User: The target is a thioredoxin-like fold domain-containing protein from Chitinophagaceae: MNANKIEIIEPRTVWMGNDSAPVSLVMYGDYESEACAKAQVIVDQLLKTFGNQVKFQYRHFPLTRIHQHAHKAAEAAVAAVQEGKFWEMHHLLFENRKRLGSISLKEYASEAGVKDKNFIPKLVDSVYGWTVRADLLEGVEKGVRDVPALFINDQLYSGNFSKPALTRAIQEAAPAKKKRA

The starting design is a 70-residue minibinder: SLEEELEEAIKLRQKVIKILIRLFKELFRERRKGKNDEKIEKIIEQIRIYWDIFEAIEAIIDFLEKEISQ

Predicted starting complex, target first:
Amino acid sequence: MNANKIEIIEPRTVWMGNDSAPVSLVMYGDYESEACAKAQVIVDQLLKTFGNQVKFQYRHFPLTRIHQHAHKAAEAAVAAVQEGKFWEMHHLLFENRKRLGSISLKEYASEAGVKDKNFIPKLVDSVYGWTVRADLLEGVEKGVRDVPALFINDQLYSGNFSKPALTRAIQEAAPAKKKRA
Amino acid sequence: SLEEELEEAIKLRQKVIKILIRLFKELFRERRKGKNDEKIEKIIEQIRIYWDIFEAIEAIIDFLEKEISQ
């Protein structure tokens, strides 16, 4: 099978939560970043609190100058997207952020339910490398300089990354209820 | 001045970013078609050239920001 004929499912199309949610959260992050791991815990709590009012997307922004394994971890997450296992892999990567070498990535992929026998060869060949770089570049264009960076309804959030502050920001971003005809 | 050089480097970065975004969109569109491996390889080669330029500009910006903050 020609690898150039395979459609790659991109991070920008993957959402957690209700696709029709009135509030979108998009976080740019790095799997080796402690700050991003802590931010993900808060996002998970917000998703639970707001239910169908919020949807969440994760975009890759590996800080390759200071994090040796972040880019390959992001590639592994994109590989998991291809089999519908992104969120399982996503959480395993943050939970194990201090151990993201390629052998460990294969272990997490198997635990997430990724079945691709070519997982390691694809990481070696950087099959998903340009997809990760495209995410990073879009983040830079949107003004991301460091991570975690959160966008609420496409607006870069500049407040405290805390559950109370983000709860208020999400409530303020929600549209006023409209009277139904 | 260092501030003027930084401003010009940031402007150049934005131009290169726009070129790369257009090339990535073209790459992903051609991959979905799956019909023209030669075109895909040419787009990838262009992306590599502009990615190297982007990385060089990023290094210049990092250097200038460090020098200004001292």

Where does it sit?

Expert: All structures and binding effects here are computed rather than measured. The binder's two helices lie against a helical stretch of the target bearing W130, R133, A134, L136, L137, V140 and E141. Target loops, including the N-terminal segment, R65 and R145, border this patch. Each step modifies the incumbent, the best design so far.

User: Does I40L increase predicted binding, decrease it, or leave it unchanged?

Expert: It is essentially unchanged, so the starting design stays. In helix 2, isoleucine rests against the target's N4, while the similar leucine meets neighbouring K5.

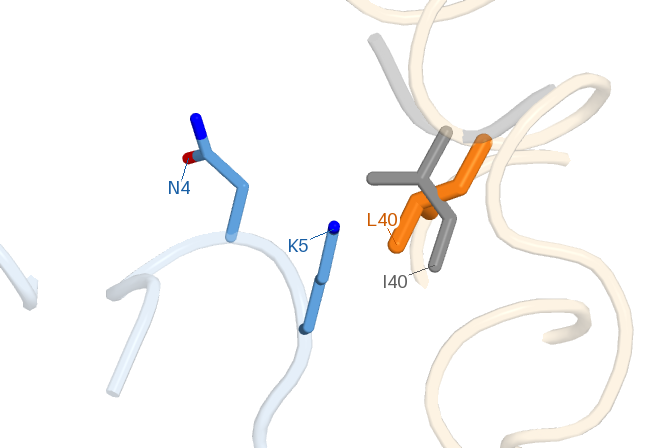
I40L beside target N4 and K5, with the old side chain gray, the new one orange and target residues blue. Throughout, dashed lines are the polar contacts of just the one model drawn; the discussion ignores those that don't recur across predictions.

User: Which is predicted to bind more tightly, the incumbent or a variant with W51I and A59W?

Expert: The incumbent. Its W51 lies against target R133, L136 and L137, while A59, also in helix 2, grazes target R65. The variant cannot be placed reliably. Losing the broad ring may matter, but neither swap is isolated.

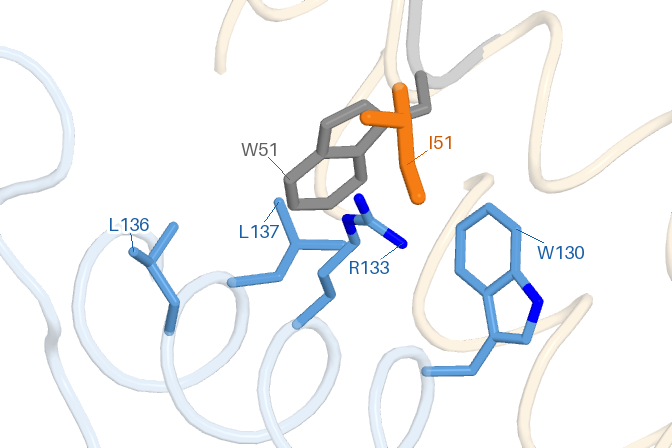
W51I overlaid on the earlier pose, with target W130, R133, L136 and L137.

User: What affinity change is expected for F24R?

Expert: A decrease. F24, in helix 1, nestles among target W130, R133, A134 and L137. The variant's placement is uncertain, but a positive charge probably suits this largely nonpolar spot beside R133 poorly.

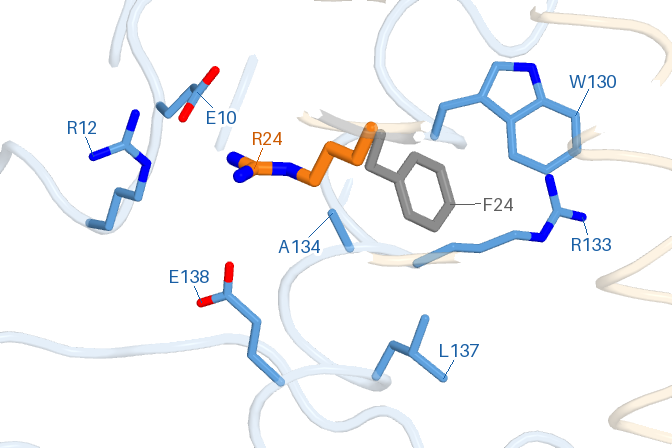
F24R overlaid on the earlier pose, with target residues including W130, R133, A134 and L137.

User: Would F28W with I40L be worth keeping?

Expert: Not especially; predicted binding barely changes. F28, in helix 1, contacts target E10 and A134, and I40 contacts target N4. With no dependable pose, the replacements' contacts are unknown.

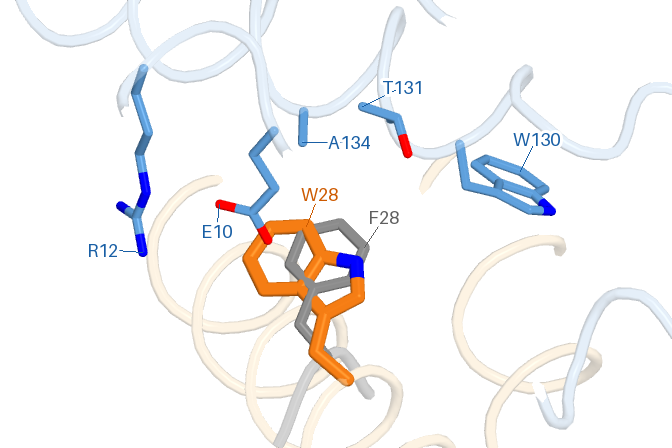
F28W with target E10, R12, W130, T131 and A134.

User: How would you classify the effect of W51Q with D62W?

Expert: Predicted binding decreases. Helix 2 gives up both the large W51 ring and D62's salt bridge to target R65. Either loss could contribute, and the variant has no trustworthy pose to clarify things.

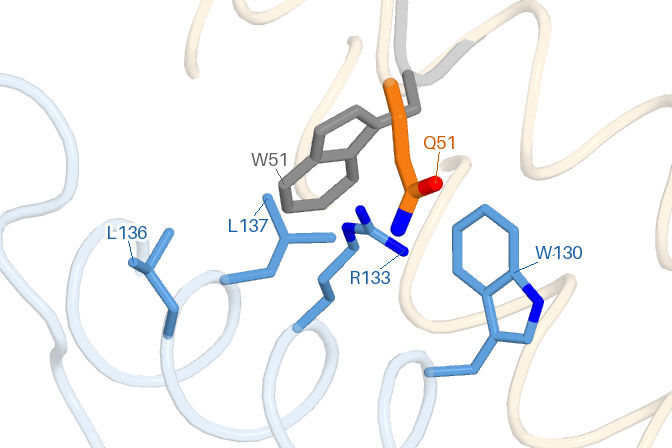
W51Q overlaid on the earlier pose, with target W130, R133, L136 and L137.

User: Which should bind more tightly, D37E or the incumbent?

Expert: Neither; they look equivalent in the predictions, so D37 stays. This helix 2 residue skims target N2 and N4, whereas the longer glutamate forms a salt bridge with target K5. That pairing brings no evident gain.

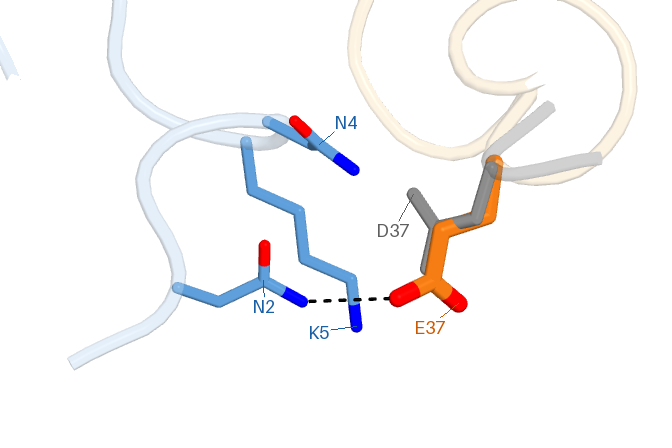
D37E with target N2, N4 and K5.

User: What is the expected affinity change for R31M with E58Q?

Expert: A decrease. R31, in helix 1, lightly brushes target N4, K5, I8, V127 and W130, and E58, in helix 2, grazes target R65. The variant's position is unresolved, and these faint contacts don't explain the decline.

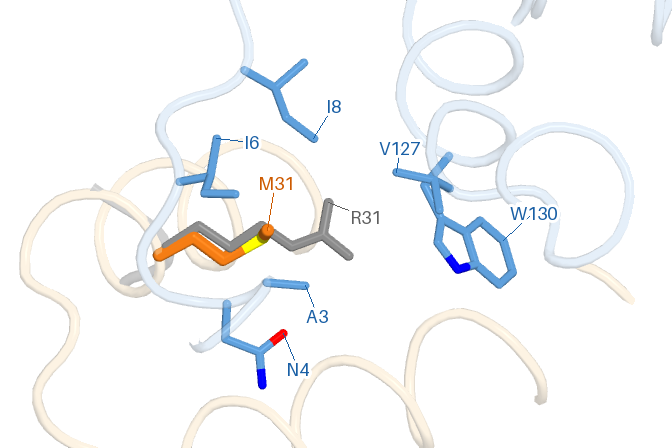
R31M overlaid on the earlier pose, with target residues including I6, I8, V127 and W130.

User: Would I44Q with I47L be worth adopting?

Expert: Yes, predicted binding improves, and both swaps enter the incumbent. Before and after, these helix 2 positions face target W130, with 44 just touching it and 47 packed against it. Leucine may fit the ring better, or glutamine may suit the interface edge, but the contacts don't settle it.

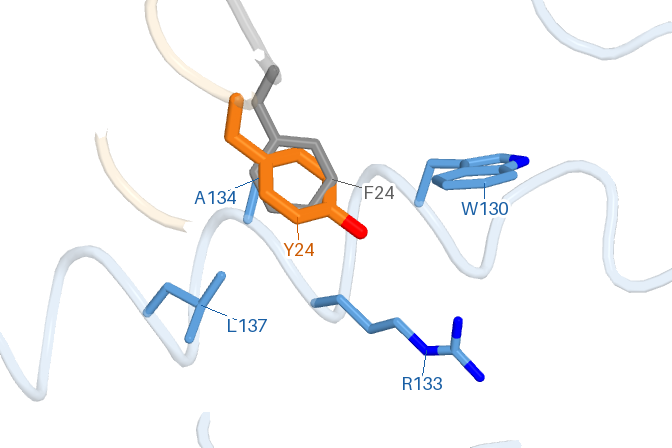
F24Y with target W130, R133, A134 and L137.

User: Does G34D raise predicted binding, lower it, or neither?

Expert: The order above needs correcting before that step: one comes between R31M with E58Q and I44Q with I47L. It is I17L with F24Y, made on the starting design, and predicted binding declines, so neither is kept. In helix 1, I17 contacts target L137, V140 and E141, and F24 fills its nonpolar spot. Burying tyrosine's hydroxyl could be costly, but the variant has no reliable pose and neither swap is isolated. I44Q with I47L then follows, giving the incumbent.

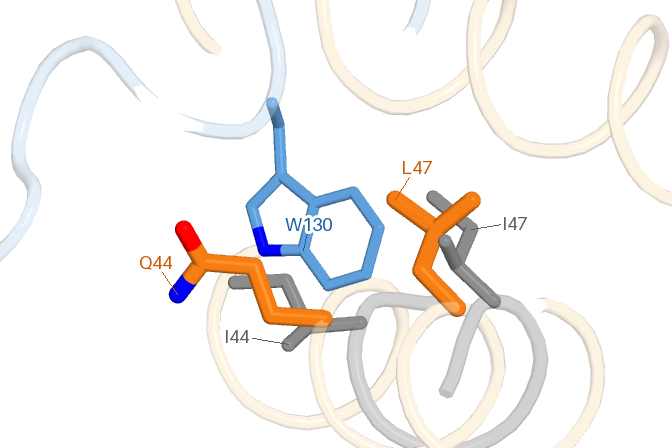
I44Q and I47L with target W130.

User: And how is G34D classified against that incumbent?

Expert: Predicted binding is unchanged, so G34 stays. This loop glycine has no lasting target contact, and aspartate only grazes target K5, apparently too little to matter.

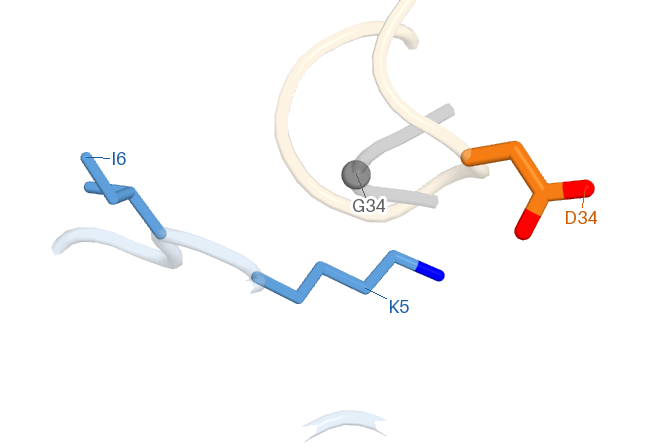
G34D with target K5 and I6.

User: Which is modelled to bind more tightly, F28Y with R48V or the incumbent?

Expert: The incumbent. Position 28 goes from resting on target E10 and A134 to skimming I8 and E10. In helix 2, short valine hardly reaches target W130, which R48 lies against. New contacts elsewhere, including hydrogen bonds to target N4 and K5, apparently fail to offset the looser packing.

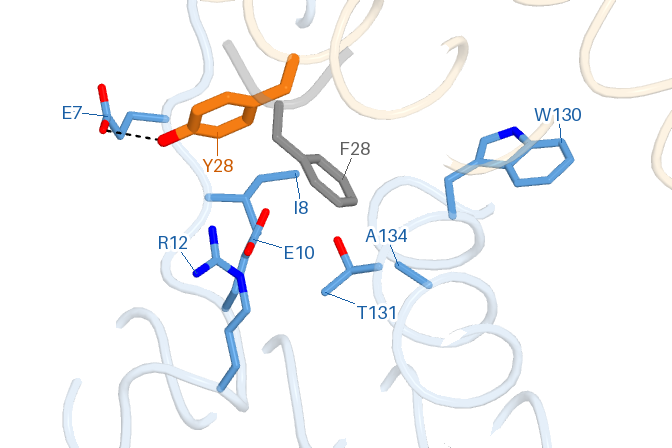
F28Y with target residues including I8, E10, W130 and A134.

User: What affinity change is expected for I21K?

Expert: A large increase, so K21 joins the incumbent. In helix 1, isoleucine sits against the target's acidic E141. Lysine preserves that contact and adds a salt bridge, the likely source of the gain. Elsewhere, binder R31 hydrogen-bonds to the backbone of target V127, F54 meets target V140, and D62 pairs with target R145.

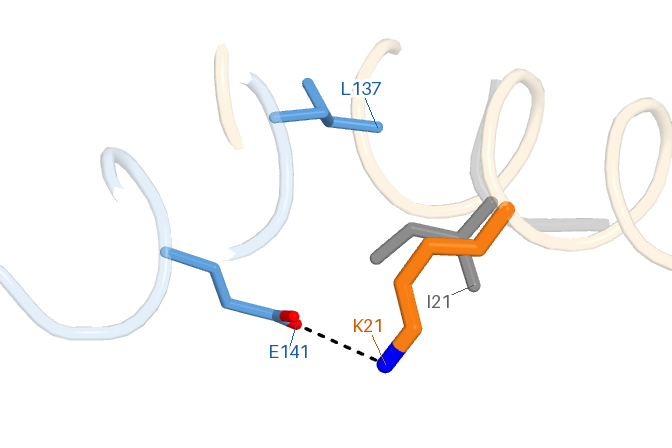
I21K with target L137 and E141.

User: Would I17Y be worth keeping?

Expert: No, predicted binding falls sharply. In this incumbent I17 contacts target L137, and tyrosine reaches V140 as well. However, binder D62 and E65 both lose salt bridges to target R145, suggesting that the bulky ring disturbs the fit nearby.

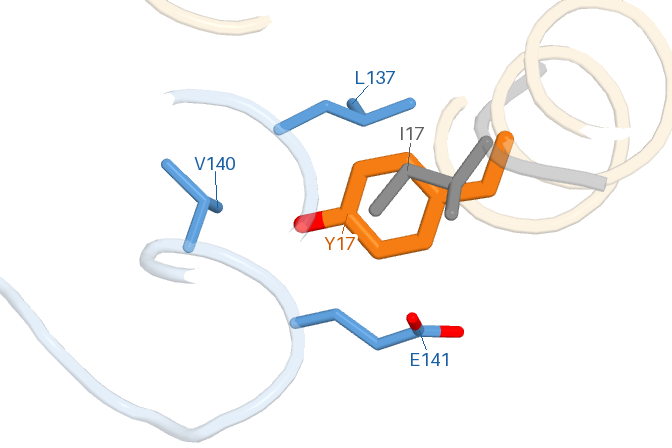
I17Y with target L137, V140 and E141.

User: How would you classify F24A with L47W?

Expert: Predicted binding is greatly decreased. Alanine retains only a glancing touch on target W130, while position 47 shifts from W130 to target R133. Binder F28, R32 and R48 also lose contacts, despite some gains elsewhere. Emptying F24's space is a plausible cause, though L47W may contribute.

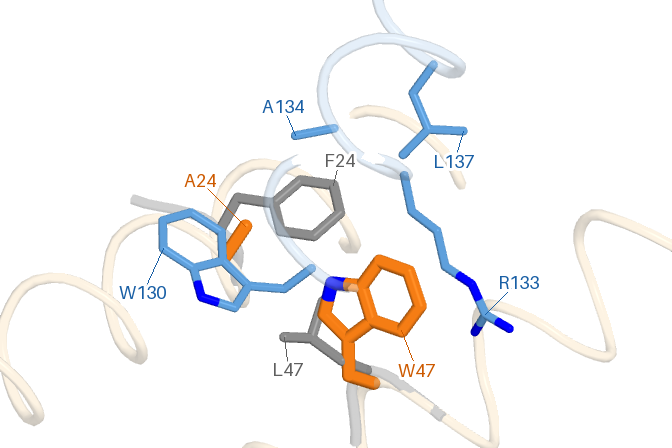
F24A and L47W with target W130, R133, A134 and L137.

User: Which is predicted to bind more tightly, K35E with E58L or the incumbent?

Expert: The variant, which becomes the incumbent. Loop position 35 makes no stable target contact either way. Position 58 trades a salt bridge with target R145 for a light touch on V140. Binder R31 gains a backbone hydrogen bond with target I6, and binder R13 no longer sits near the like-charged R145, although some packing on target I8 and W130 goes. The benefit may be indirect, and neither swap can claim it alone.

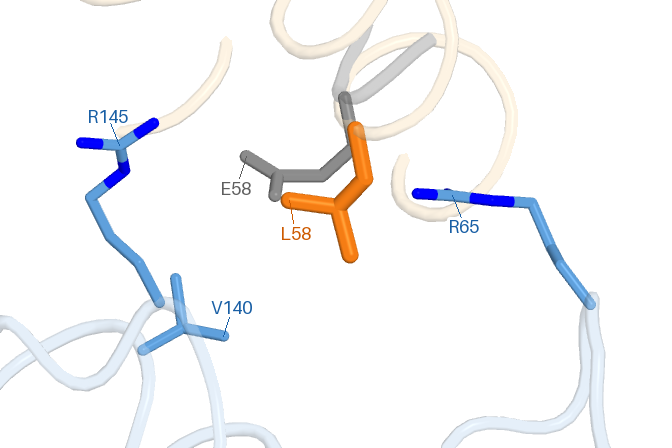
E58L with target R65, V140 and R145.

User: Which design is best overall, and what does this target want?

Expert: The best carries I21K, K35E, I44Q, I47L and E58L, and is predicted to bind far better than the start, with a confidently modelled interface: SLEEELEEAIKLRQKVIKILKRLFKELFRERRKGENDEKIEKIQEQLRIYWDIFEAILAIIDFLEKEISQ

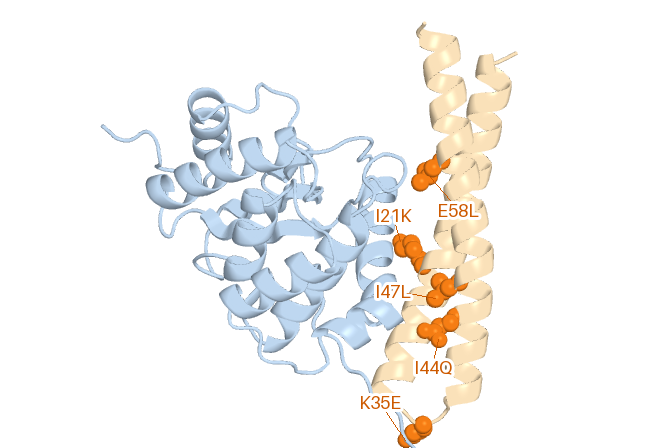
The final complex, with the target pale blue, the binder pale orange and side chains that differ from the start as orange spheres.

The predictions favor a nonpolar core over target W130 and L137. Binder aromatics F24, F28, W51 and F54 carry it, with aliphatic I17, L20, L27 and L47 and the long side chain of R48. At the rim, they favor complementary charges, above all binder K21 against target E141, with binder E65 pairing with target R145. Not every salt bridge helps, as D37E shows.

They argue against arginine at binder position 24 and tyrosine at 17. Shrinking F24, R48 or W51, or adding a hydroxyl to F24 or F28, also looks unfavorable, though that evidence comes only from paired swaps.